The starting design was a 71-residue minibinder that lay across a DUF2493 domain-containing protein from Hyphomicrobiales, touching it with its N-terminal segment, its first helix and a long loop. Structures and binding effects throughout were predicted by assessing modelled interfaces, and none was measured.

Target: MRILVCGGRTFGNLPRDIEPGALPQLQAKARAERDLVNSTLTRLHQQYHFTVLIQGGQRGADYWAKKWAERHGVPVIEFKANRYPNGRRHGVDRSAGPRRNALMIADGKPDRVIAFPGGKGTASMLAIARAAGAEIQRIPAKEATEVA

Starting binder: QSLLAYMDPDSLEMLLYGIREARRAQNPDDPDGNNVPPDDPDDKNAVPSPDSPPEELAELERQVRAALAAQ

The predicted pose of the binder on its target:
Amino acid sequence: MRILVCGGRTFGNLPRDIEPGALPQLQAKARAERDLVNSTLTRLHQQYHFTVLIQGGQRGADYWAKKWAERHGVPVIEFKANRYPNGRRHGVDRSAGPRRNALMIADGKPDRVIAFPGGKGTASMLAIARAAGAEIQRIPAKEATEVA
Amino acid sequence: QSLLAYMDPDSLEMLLYGIREARRAQNPDDPDGNNVPPDDPDDKNAVPSPDSPPEELAELERQVRAALAAQ
């Protein structure tokens, strides 16, 4: 099975500007998000036997999925965006991300798209995948559960 | 008092990855630098701006590598 992973650029990561006293809670949250990537991909790999993992070369879900694939011997295909075709001082091409996402479907040819929690970029990736008729599985955020 | 000493290895690895991305973005001849998204206040990753002074990014990379080695 050819799998495409997407999700937020902050998923599994520490935020900017951390108050020192907040670090343990923020690390626990980031660790739980990374554990969700790892456990989800491990379970689906056992079920579907991944032949390749496709991801968008961003931080967050893309990065952690890539690290998972490397540890599990699953080949990775990475699609990078050309956001600054004329150099950073000449401005950003805001269509580069959507074009990269279209290529992930057209050239990557995933059998299934796995979406971890994310923002506008993840929503845009899913819209492209739906329009192409790809099979989509959305993974809800799993919060820490207090055991009573 | 560096938060780096209290960060777990995975978070340090992600920070190192982000620093290296920012440094690639400072090199106009590096095509991989074009993948780095613009600095976005809503993107709350703990990663320095590619507009940071190059020597500050180099020093931060050294510090993160030292923190990883101390794990």
């Amino acid at each position: 099975m050819r799998i495409l992973v997407c999700g937020g650029r902050t998923f599994g990561n520490l935020p900017r500007d951390i108050e020192p006293g907040a670090l343990p809670q923020l690390q626990a949250k980031a660790r739980a998000e990374r554990d969700l990537v790892n456990s989800t991909l491990t379970r689906l790999h056992q079920q579907y036997h991944f032949t390749v993992l496709i991801q968008g070369g961003q931080r967050g879900a893309d990065y952690w999925a890539k690290k998972w694939a490397e540890r599990h011997g699953v080949p990775v295909i990475e699609f990078k965006a050309n956001r600054y075709p004329n150099g950073r001082r000449h401005g950003v091409d805001r269509s580069a991300g959507p074009r990269r996402n279209a290529l992930m479907i057209a050239d990557g040819k995933p059998d299934r798209v796995i979406a971890f929690p994310g923002g506008k970029g993840t929503a845009s990736m899913l819209a492209i995948a739906r329009a192409a008729g790809a099979e989509i599985q959305r993974i809800p955020a799993k919060e820490a559960t207090e055991v009573a | 008092q560096s938060l780096l000493a209290y960060m777990d290895p995975d978070s340090l690895e992600m920070l190192l990855y982000g620093i290296r991305e920012a440094r690639r973005a400072q090199n106009p001849d590096d095509p991989d630098g074009n993948n780095v998204p613009p600095d976005d206040p809503d993107d709350k990753n703990a990663v320095p701006s590619p507009d940071s002074p190059p020597e500050e990014l180099a020093e931060l990379e050294r510090q993160v590598r030292a923190a990883l080695a101390a794990q």

The binder's L3 and M7 rested on a nonpolar patch formed by the target's L14, I18 and P20, while its D8 and D10 paired with target arginines. In the long loop, binder N34 and N35 hydrogen-bonded to the target's A81–Y84 stretch, and binder residues 44–46 ran alongside the target's R9–R16 loop.

The first step was N45D+A46F. Binder N45 had hydrogen-bonded to the target's R9 backbone, N13 and R16, and A46 had lain against target L14, backbone bonded to backbone. As far as predicted binding went, the pair was beneficial, and it became the current lead. D45 gave up the R9 bond but formed a salt bridge with target R59, while F46 kept the alanine's contacts. The added charge pairing was a plausible cause, though neither substitution was tested alone.

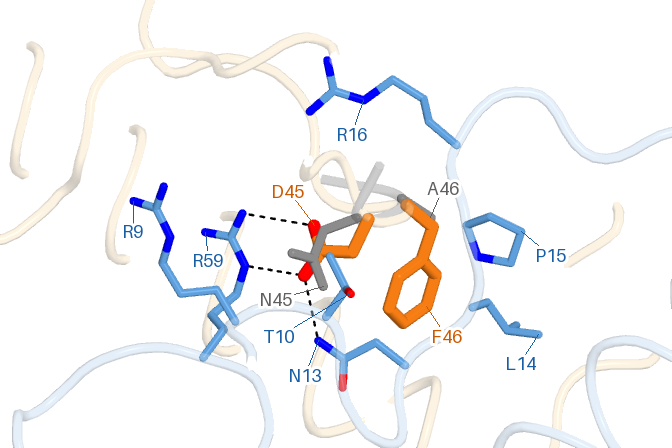
N45D+A46F near target N13, L14 and R59, with old side chains gray, new ones orange and target residues blue. Dashes in these pictures mark polar contacts in a single prediction; the description keeps to bonds found in a majority of the models.

M7F+D32N altered a methionine touching target L14 and an aspartate paired with target K80. According to the structural model, it left binding about the same, and the lead stayed. F7 reached further, to target I18 and L23, while N32 had no steady contact. Better nonpolar packing may have offset the lost salt bridge.

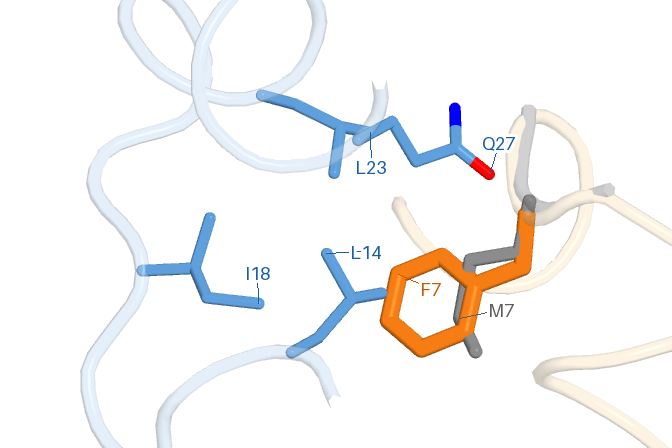
M7F beside target L14, I18 and L23.

In E21L+P37L, the glutamate had only grazed target G57 and K80, and the proline had leaned on target R9 and R83. Placed in the current lead, the pair shifted predicted binding unfavorably and was dropped. L21 made no lasting contact, while L37 added target Q58 to the proline's partners. Leucine may have suited these polar surroundings poorly, but the contacts gave no clear explanation.

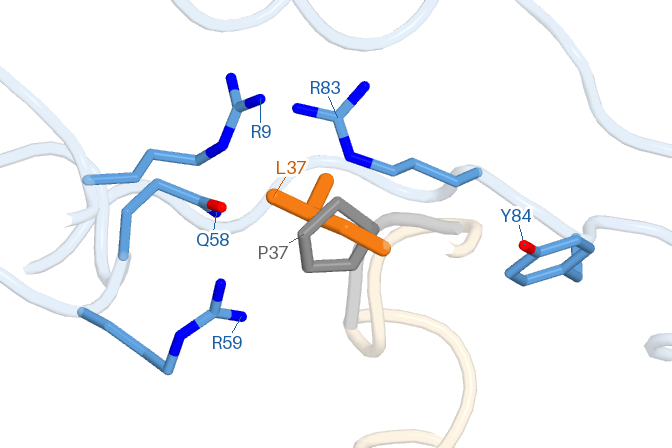
P37L among target R9, Q58 and R83.

D8G+E13L+S49D came next. Binder D8 had formed salt bridges with target R31 and R34, whereas E13 and S49 had merely brushed target Y63 and R16, respectively. The combination strongly disfavored modelled binding and was set aside. No reliable placement of the binder emerged, so new contacts could not be read. Removal of the charge at position 8 was the likeliest cause, since the other two residues had been peripheral.

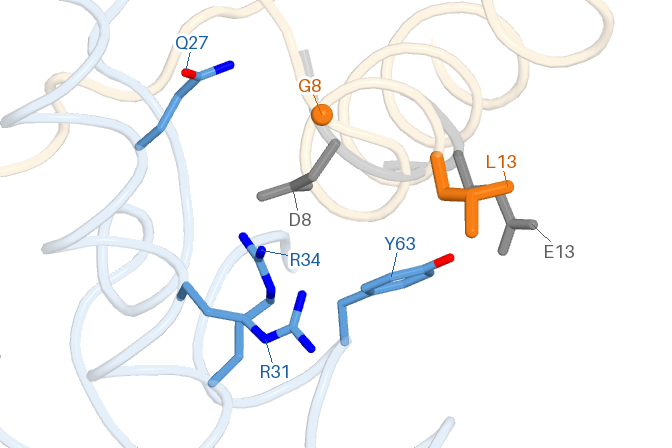
D8G+E13L with target R31, R34 and Y63.

P37S+F46H replaced the proline against target R9 and R83 and the phenylalanine against target L14. The binder was predicted to bind about as well as before, and the lead was unchanged. S37 hydrogen-bonded to target R9, Q58 and R83, and H46 kept the backbone pairing with L14 while adding a hydrogen bond. Such bonds compete with water, which may explain why they brought no net gain.

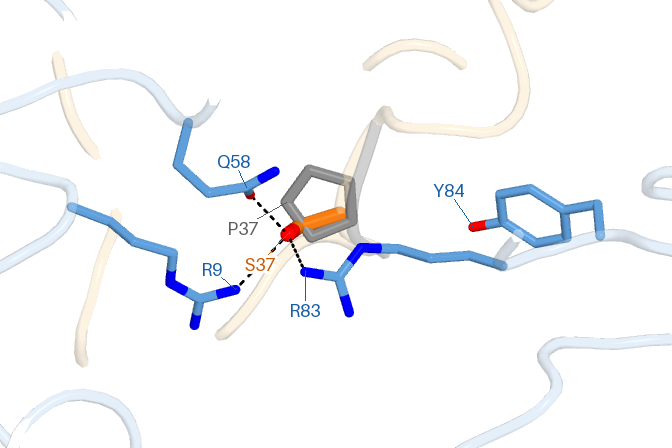
P37S among target R9, Q58 and R83.

In M7F+K44H+P50A, the methionine had touched target L14, the lysine had sat close to the like-charged target R16, and the proline had rested on target R88. For predicted binding the set was beneficial, and it became the current lead. F7 again spanned target L14, I18 and L23, H44 lay against R16 without the lysine's full positive charge, and A50 scarcely reached R88. Binder N35 also gained hydrogen bonds to the target's G56 backbone and R100. Fuller packing and relief of repulsion probably both helped, though their shares could not be separated.

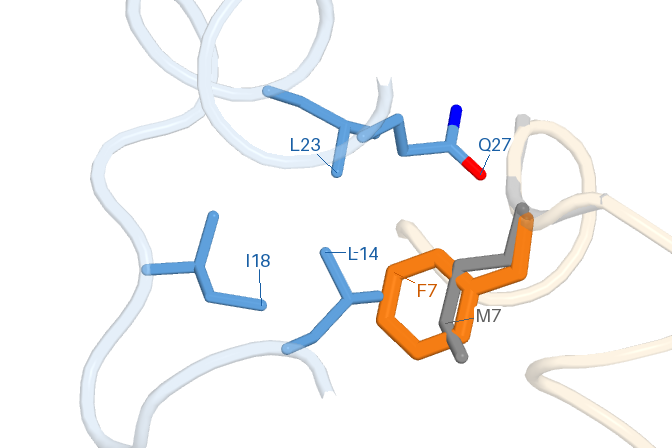
M7F against target L14, I18 and L23.

F7M+D45V+F46V changed the ring on the nonpolar patch, the aspartate bonded to target N13 and R59, and the phenylalanine touching target N13 and L14. The model indicated decreased binding, so the lead stood. M7 reached only L14, V45 lost both the N13 hydrogen bond and the salt bridge, and V46 kept the backbone pairing. The losses at positions 7 and 45 seemed sufficient to explain the decline.

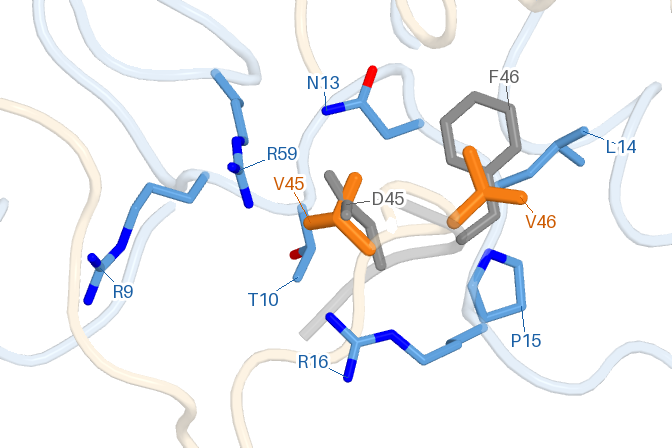
D45V+F46V near target N13, L14 and R59.

Before Y6S+F46M, the tyrosine had bonded to target Q27 through its backbone, and F46 had touched target N13 and L14. Introduced into the lead, the pair left predicted binding roughly where it was and was not kept. S6 and M46 preserved the backbone hydrogen bonds, suggesting that neither position depended on an aromatic ring.

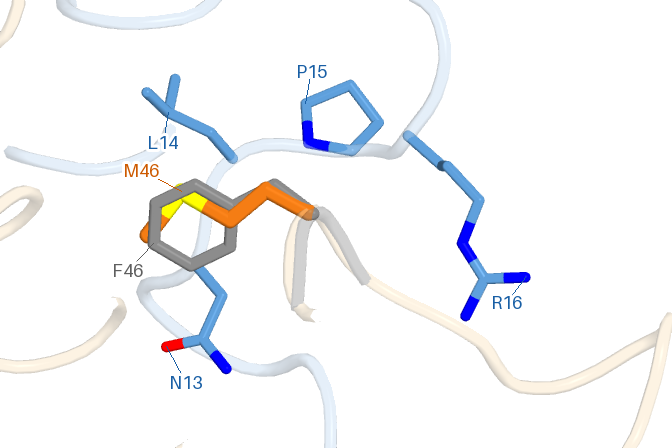
F46M beside target N13 and L14.

D32N+D45T removed two negative charges, one by now only grazing target K80 and the other paired with target R59. It disfavored modelled binding and was discarded. N32 remained marginal, and T45 touched target N13 and R59 without a hydrogen bond or salt bridge. Binder D43 took up a pairing with R59, but this apparently did not make up for the aspartate at 45.

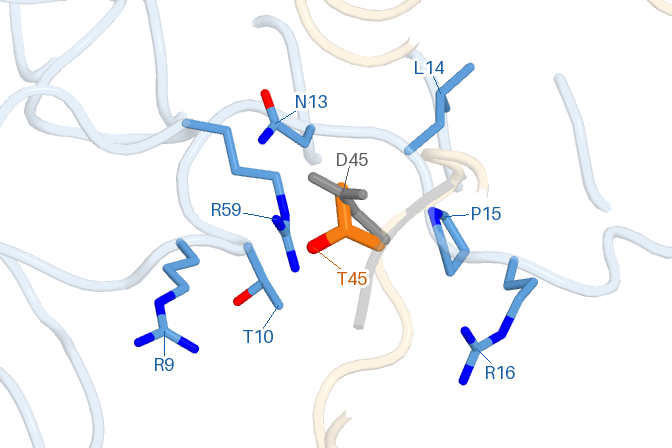
D45T near target N13 and R59.

D8N+P28K altered the aspartate bridging target R31 and R34, along with a proline that had no steady target contact. The binder was predicted to bind far worse, and the lead was retained. N8 hydrogen-bonded to target Q27 but lost the salt bridges, while K28 stayed out of contact. Asparagine is close to aspartate in size and shape, so this pointed to charge as the requirement at position 8, although the added lysine could also have mattered near so many arginines.

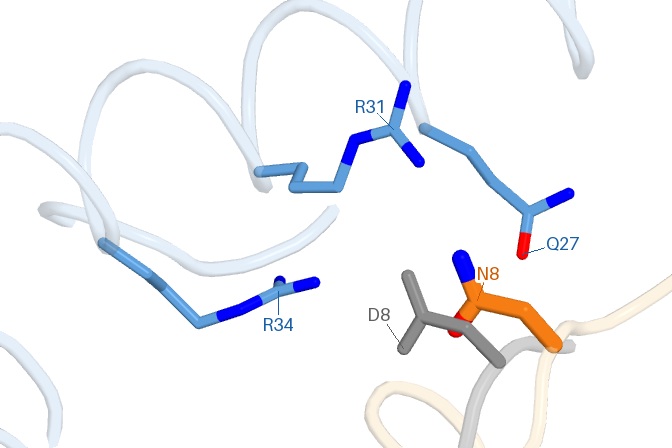
D8N with target Q27, R31 and R34.

L3Y+F7Y addressed the nonpolar patch, where L3 had touched target I18 and P20, and F7 had covered target L14, I18 and L23. In terms of predicted binding it was detrimental, and it was not adopted. Both tyrosines lost contact with I18, perhaps because their longer, hydroxyl-tipped side chains fitted the patch less well.

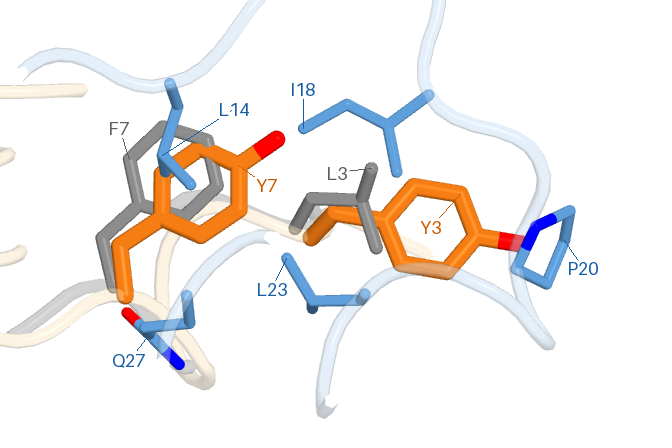
L3Y+F7Y around target L14, I18, P20 and L23.

In M14K+G18S+D45Y, the binder's methionine had nestled among target N13, R59, Y63 and W64, its glycine had skimmed R59, and its aspartate had bonded to N13 and R59. According to the model, binding decreased sharply, and the lead stayed. K14 hydrogen-bonded to the R59 backbone but brought positive charge next to that arginine, S18 remained marginal, and Y45 merely lay against N13. Repulsion and the lost salt bridge probably compounded each other.

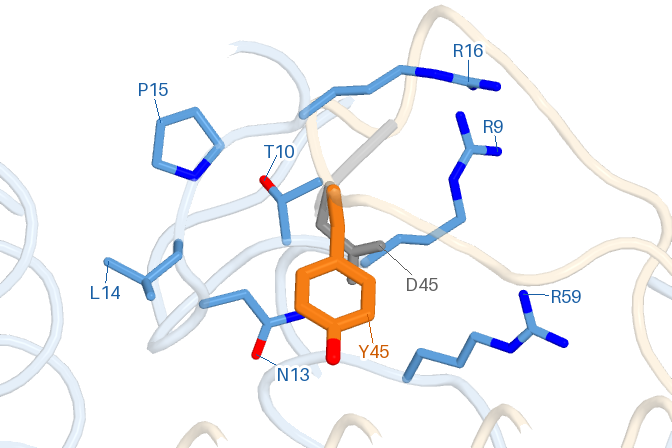
D45Y near target N13, R16 and R59.

D32N+P37A+F46P changed residues that had, in order, grazed target K80, rested on target R9 and R83, and paired with the backbone of target L14. The set shifted predicted binding unfavorably and was left behind. N32 lost touch and A37 made only glancing contacts. P46 still met L14, but proline has no amide hydrogen to donate, and the backbone bond disappeared. This likely contributed, since every other residue tried at 46 had preserved it.

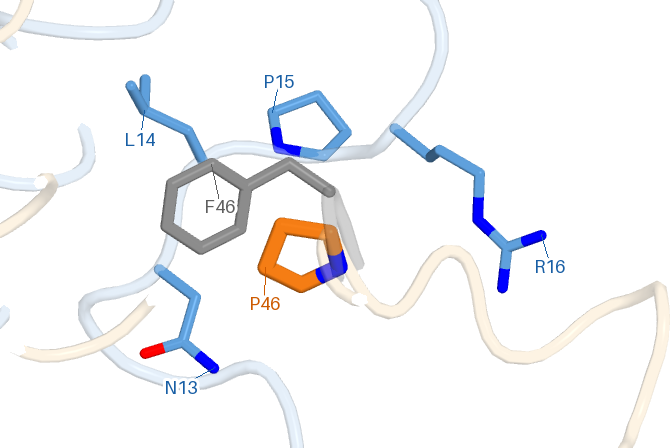
F46P beside target N13 and L14.

F7Y+A50K replaced the phenylalanine on target L14, I18 and L23 and an alanine just within reach of target R88. It disfavored computed binding, leaving the lead in place. Y7 again missed I18, and K50 only brushed target Y84. The recurrence suggested that a hydroxyl was unwelcome at position 7, though the added positive charge may have shared the blame.

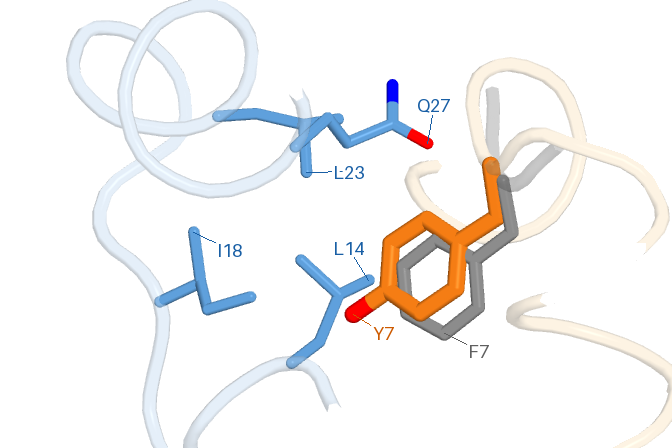
F7Y against target L14, I18 and L23.

L3W+F7Q+A50P changed both residues in contact with target I18 and restored the proline near target R88. The binder was expected to bind worse, and the variant was dropped. W3 moved from target I18 and P20 to R16, Q7 touched only L14, and P50 regained R88. Binder D10 also lost its salt bridge with target R34, so uncovering the patch may have loosened the neighboring contacts.

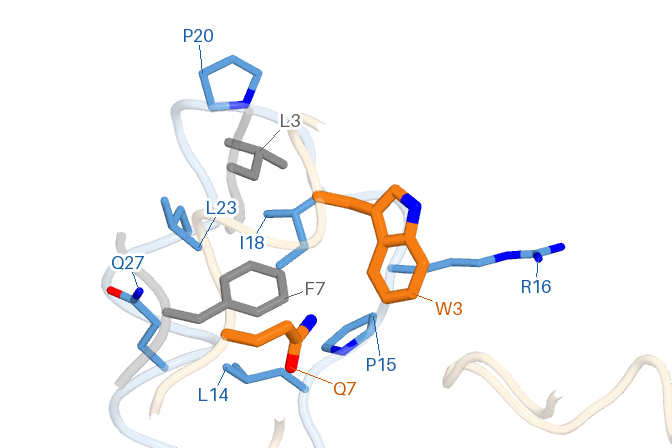
L3W+F7Q near target L14, R16, I18 and P20.

F7H+N35Y+P37K involved the ring on the nonpolar patch, the proline by target R9 and R83, and an asparagine hydrogen-bonded to target G56, G57, Q58, A81, R83 and R100. For predicted binding it was severely detrimental, and the lead held. H7 kept only target L14, Y35 lay against target K80, A81 and N82 with the hydrogen-bond network gone, and K37 sat near the like-charged R9. Each was a plausible liability, with the lost network the most conspicuous.

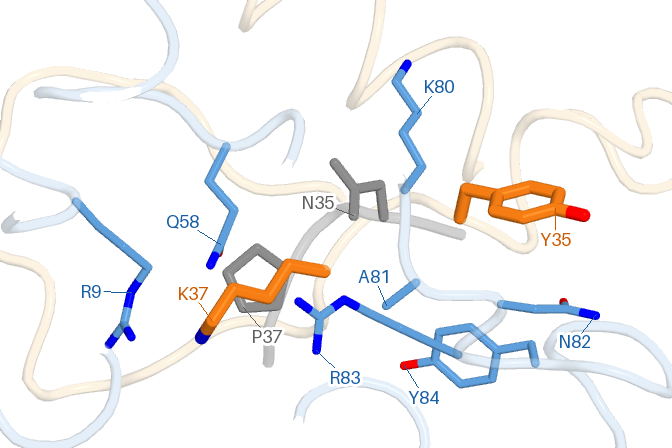
N35Y+P37K among target R9, Q58, K80, A81 and R83.

In F7M+D39T+D45S, the phenylalanine had spanned the patch, and the aspartates had paired with target R16 and R59, respectively. The model showed a large decrease in binding, so the substitutions were not kept. M7 retreated to target L14, T39 had no stable partner, and S45 only skirted the target's loop. Losing both salt bridges along with nonpolar contact probably accounted for the size of the drop.

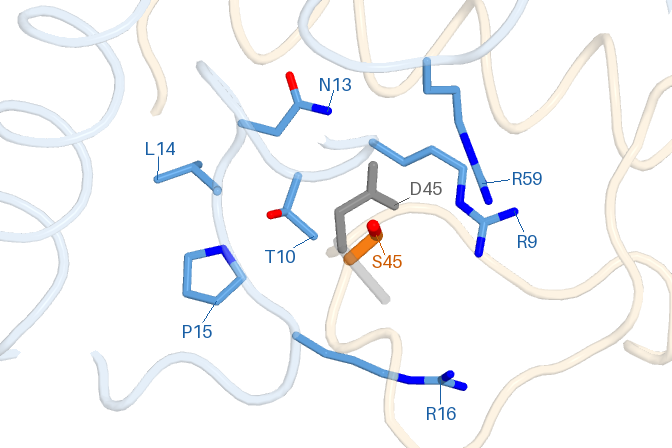
D45S near target N13, R16 and R59.

E13A+Y17F changed two residues of the binder's first helix. The glutamate had grazed target Y63, and the tyrosine had lain on target R59 and Y63 while hydrogen-bonding to the target's G57 backbone. Placed in the current lead, the pair shifted predicted binding favorably and was carried forward. A13 stayed peripheral, and F17 kept the packing without the hydrogen bond. Binder D43 gained a salt bridge with R59, while D39 lost its own with target R16. The hydroxyl was apparently dispensable, but the local contacts did not explain the gain.

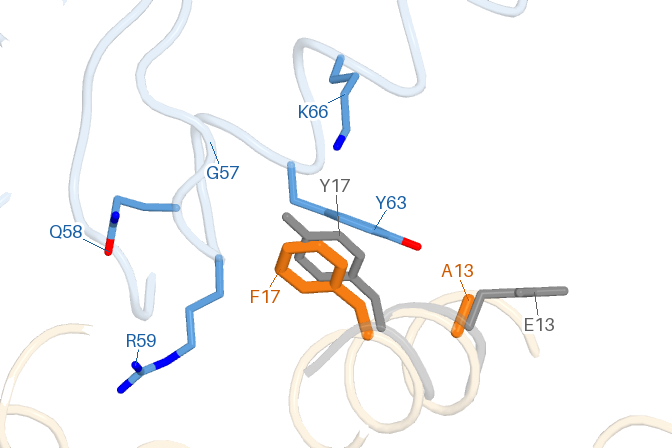
E13A+Y17F near target G57, R59 and Y63.

This was the best design overall. It carried M7F+E13A+Y17F+K44H+N45D+A46F+P50A, had a confidently modelled interface, and was predicted to bind far better than the starting design.

Final binder: QSLLAYFDPDSLAMLLFGIREARRAQNPDDPDGNNVPPDDPDDHDFVPSADSPPEELAELERQVRAALAAQ

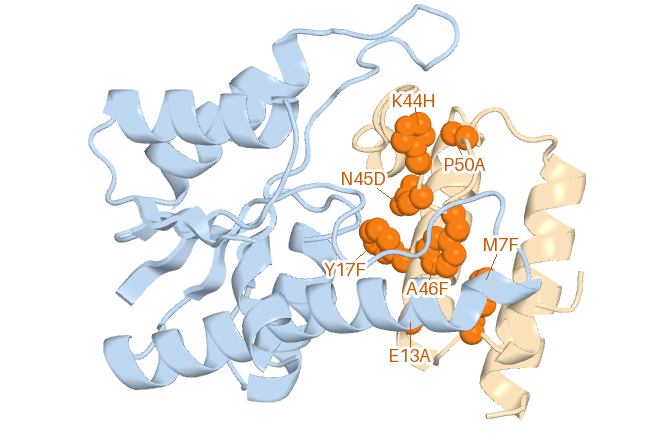
The final complex, with the target pale blue, the binder pale orange and the side chains that differ from the start as orange spheres.

Taken together, and allowing that substitutions always came in groups, the predictions favored a binder that met this arginine-rich surface with well-placed acids. The clearest cases were aspartate at binder position 8, facing target R31 and R34, and at 45, facing target N13 and R59, with binder D10 and D43 adding further salt bridges. The target's patch of L14, I18, P20 and L23 was best served by leucine at binder position 3 and phenylalanine at 7. Methionine at 14 and phenylalanine at 17 supplied nonpolar contact around target R59 and Y63, while asparagines at 34 and 35 carried the long loop's hydrogen-bond network. Position 46 tolerated several side chains that left its backbone free to pair with target L14. The predictions argued against neutralizing positions 8 or 45, putting polar groups at 7, enlarging 3 or 35, placing proline at 46, and setting lysines beside the target's arginines.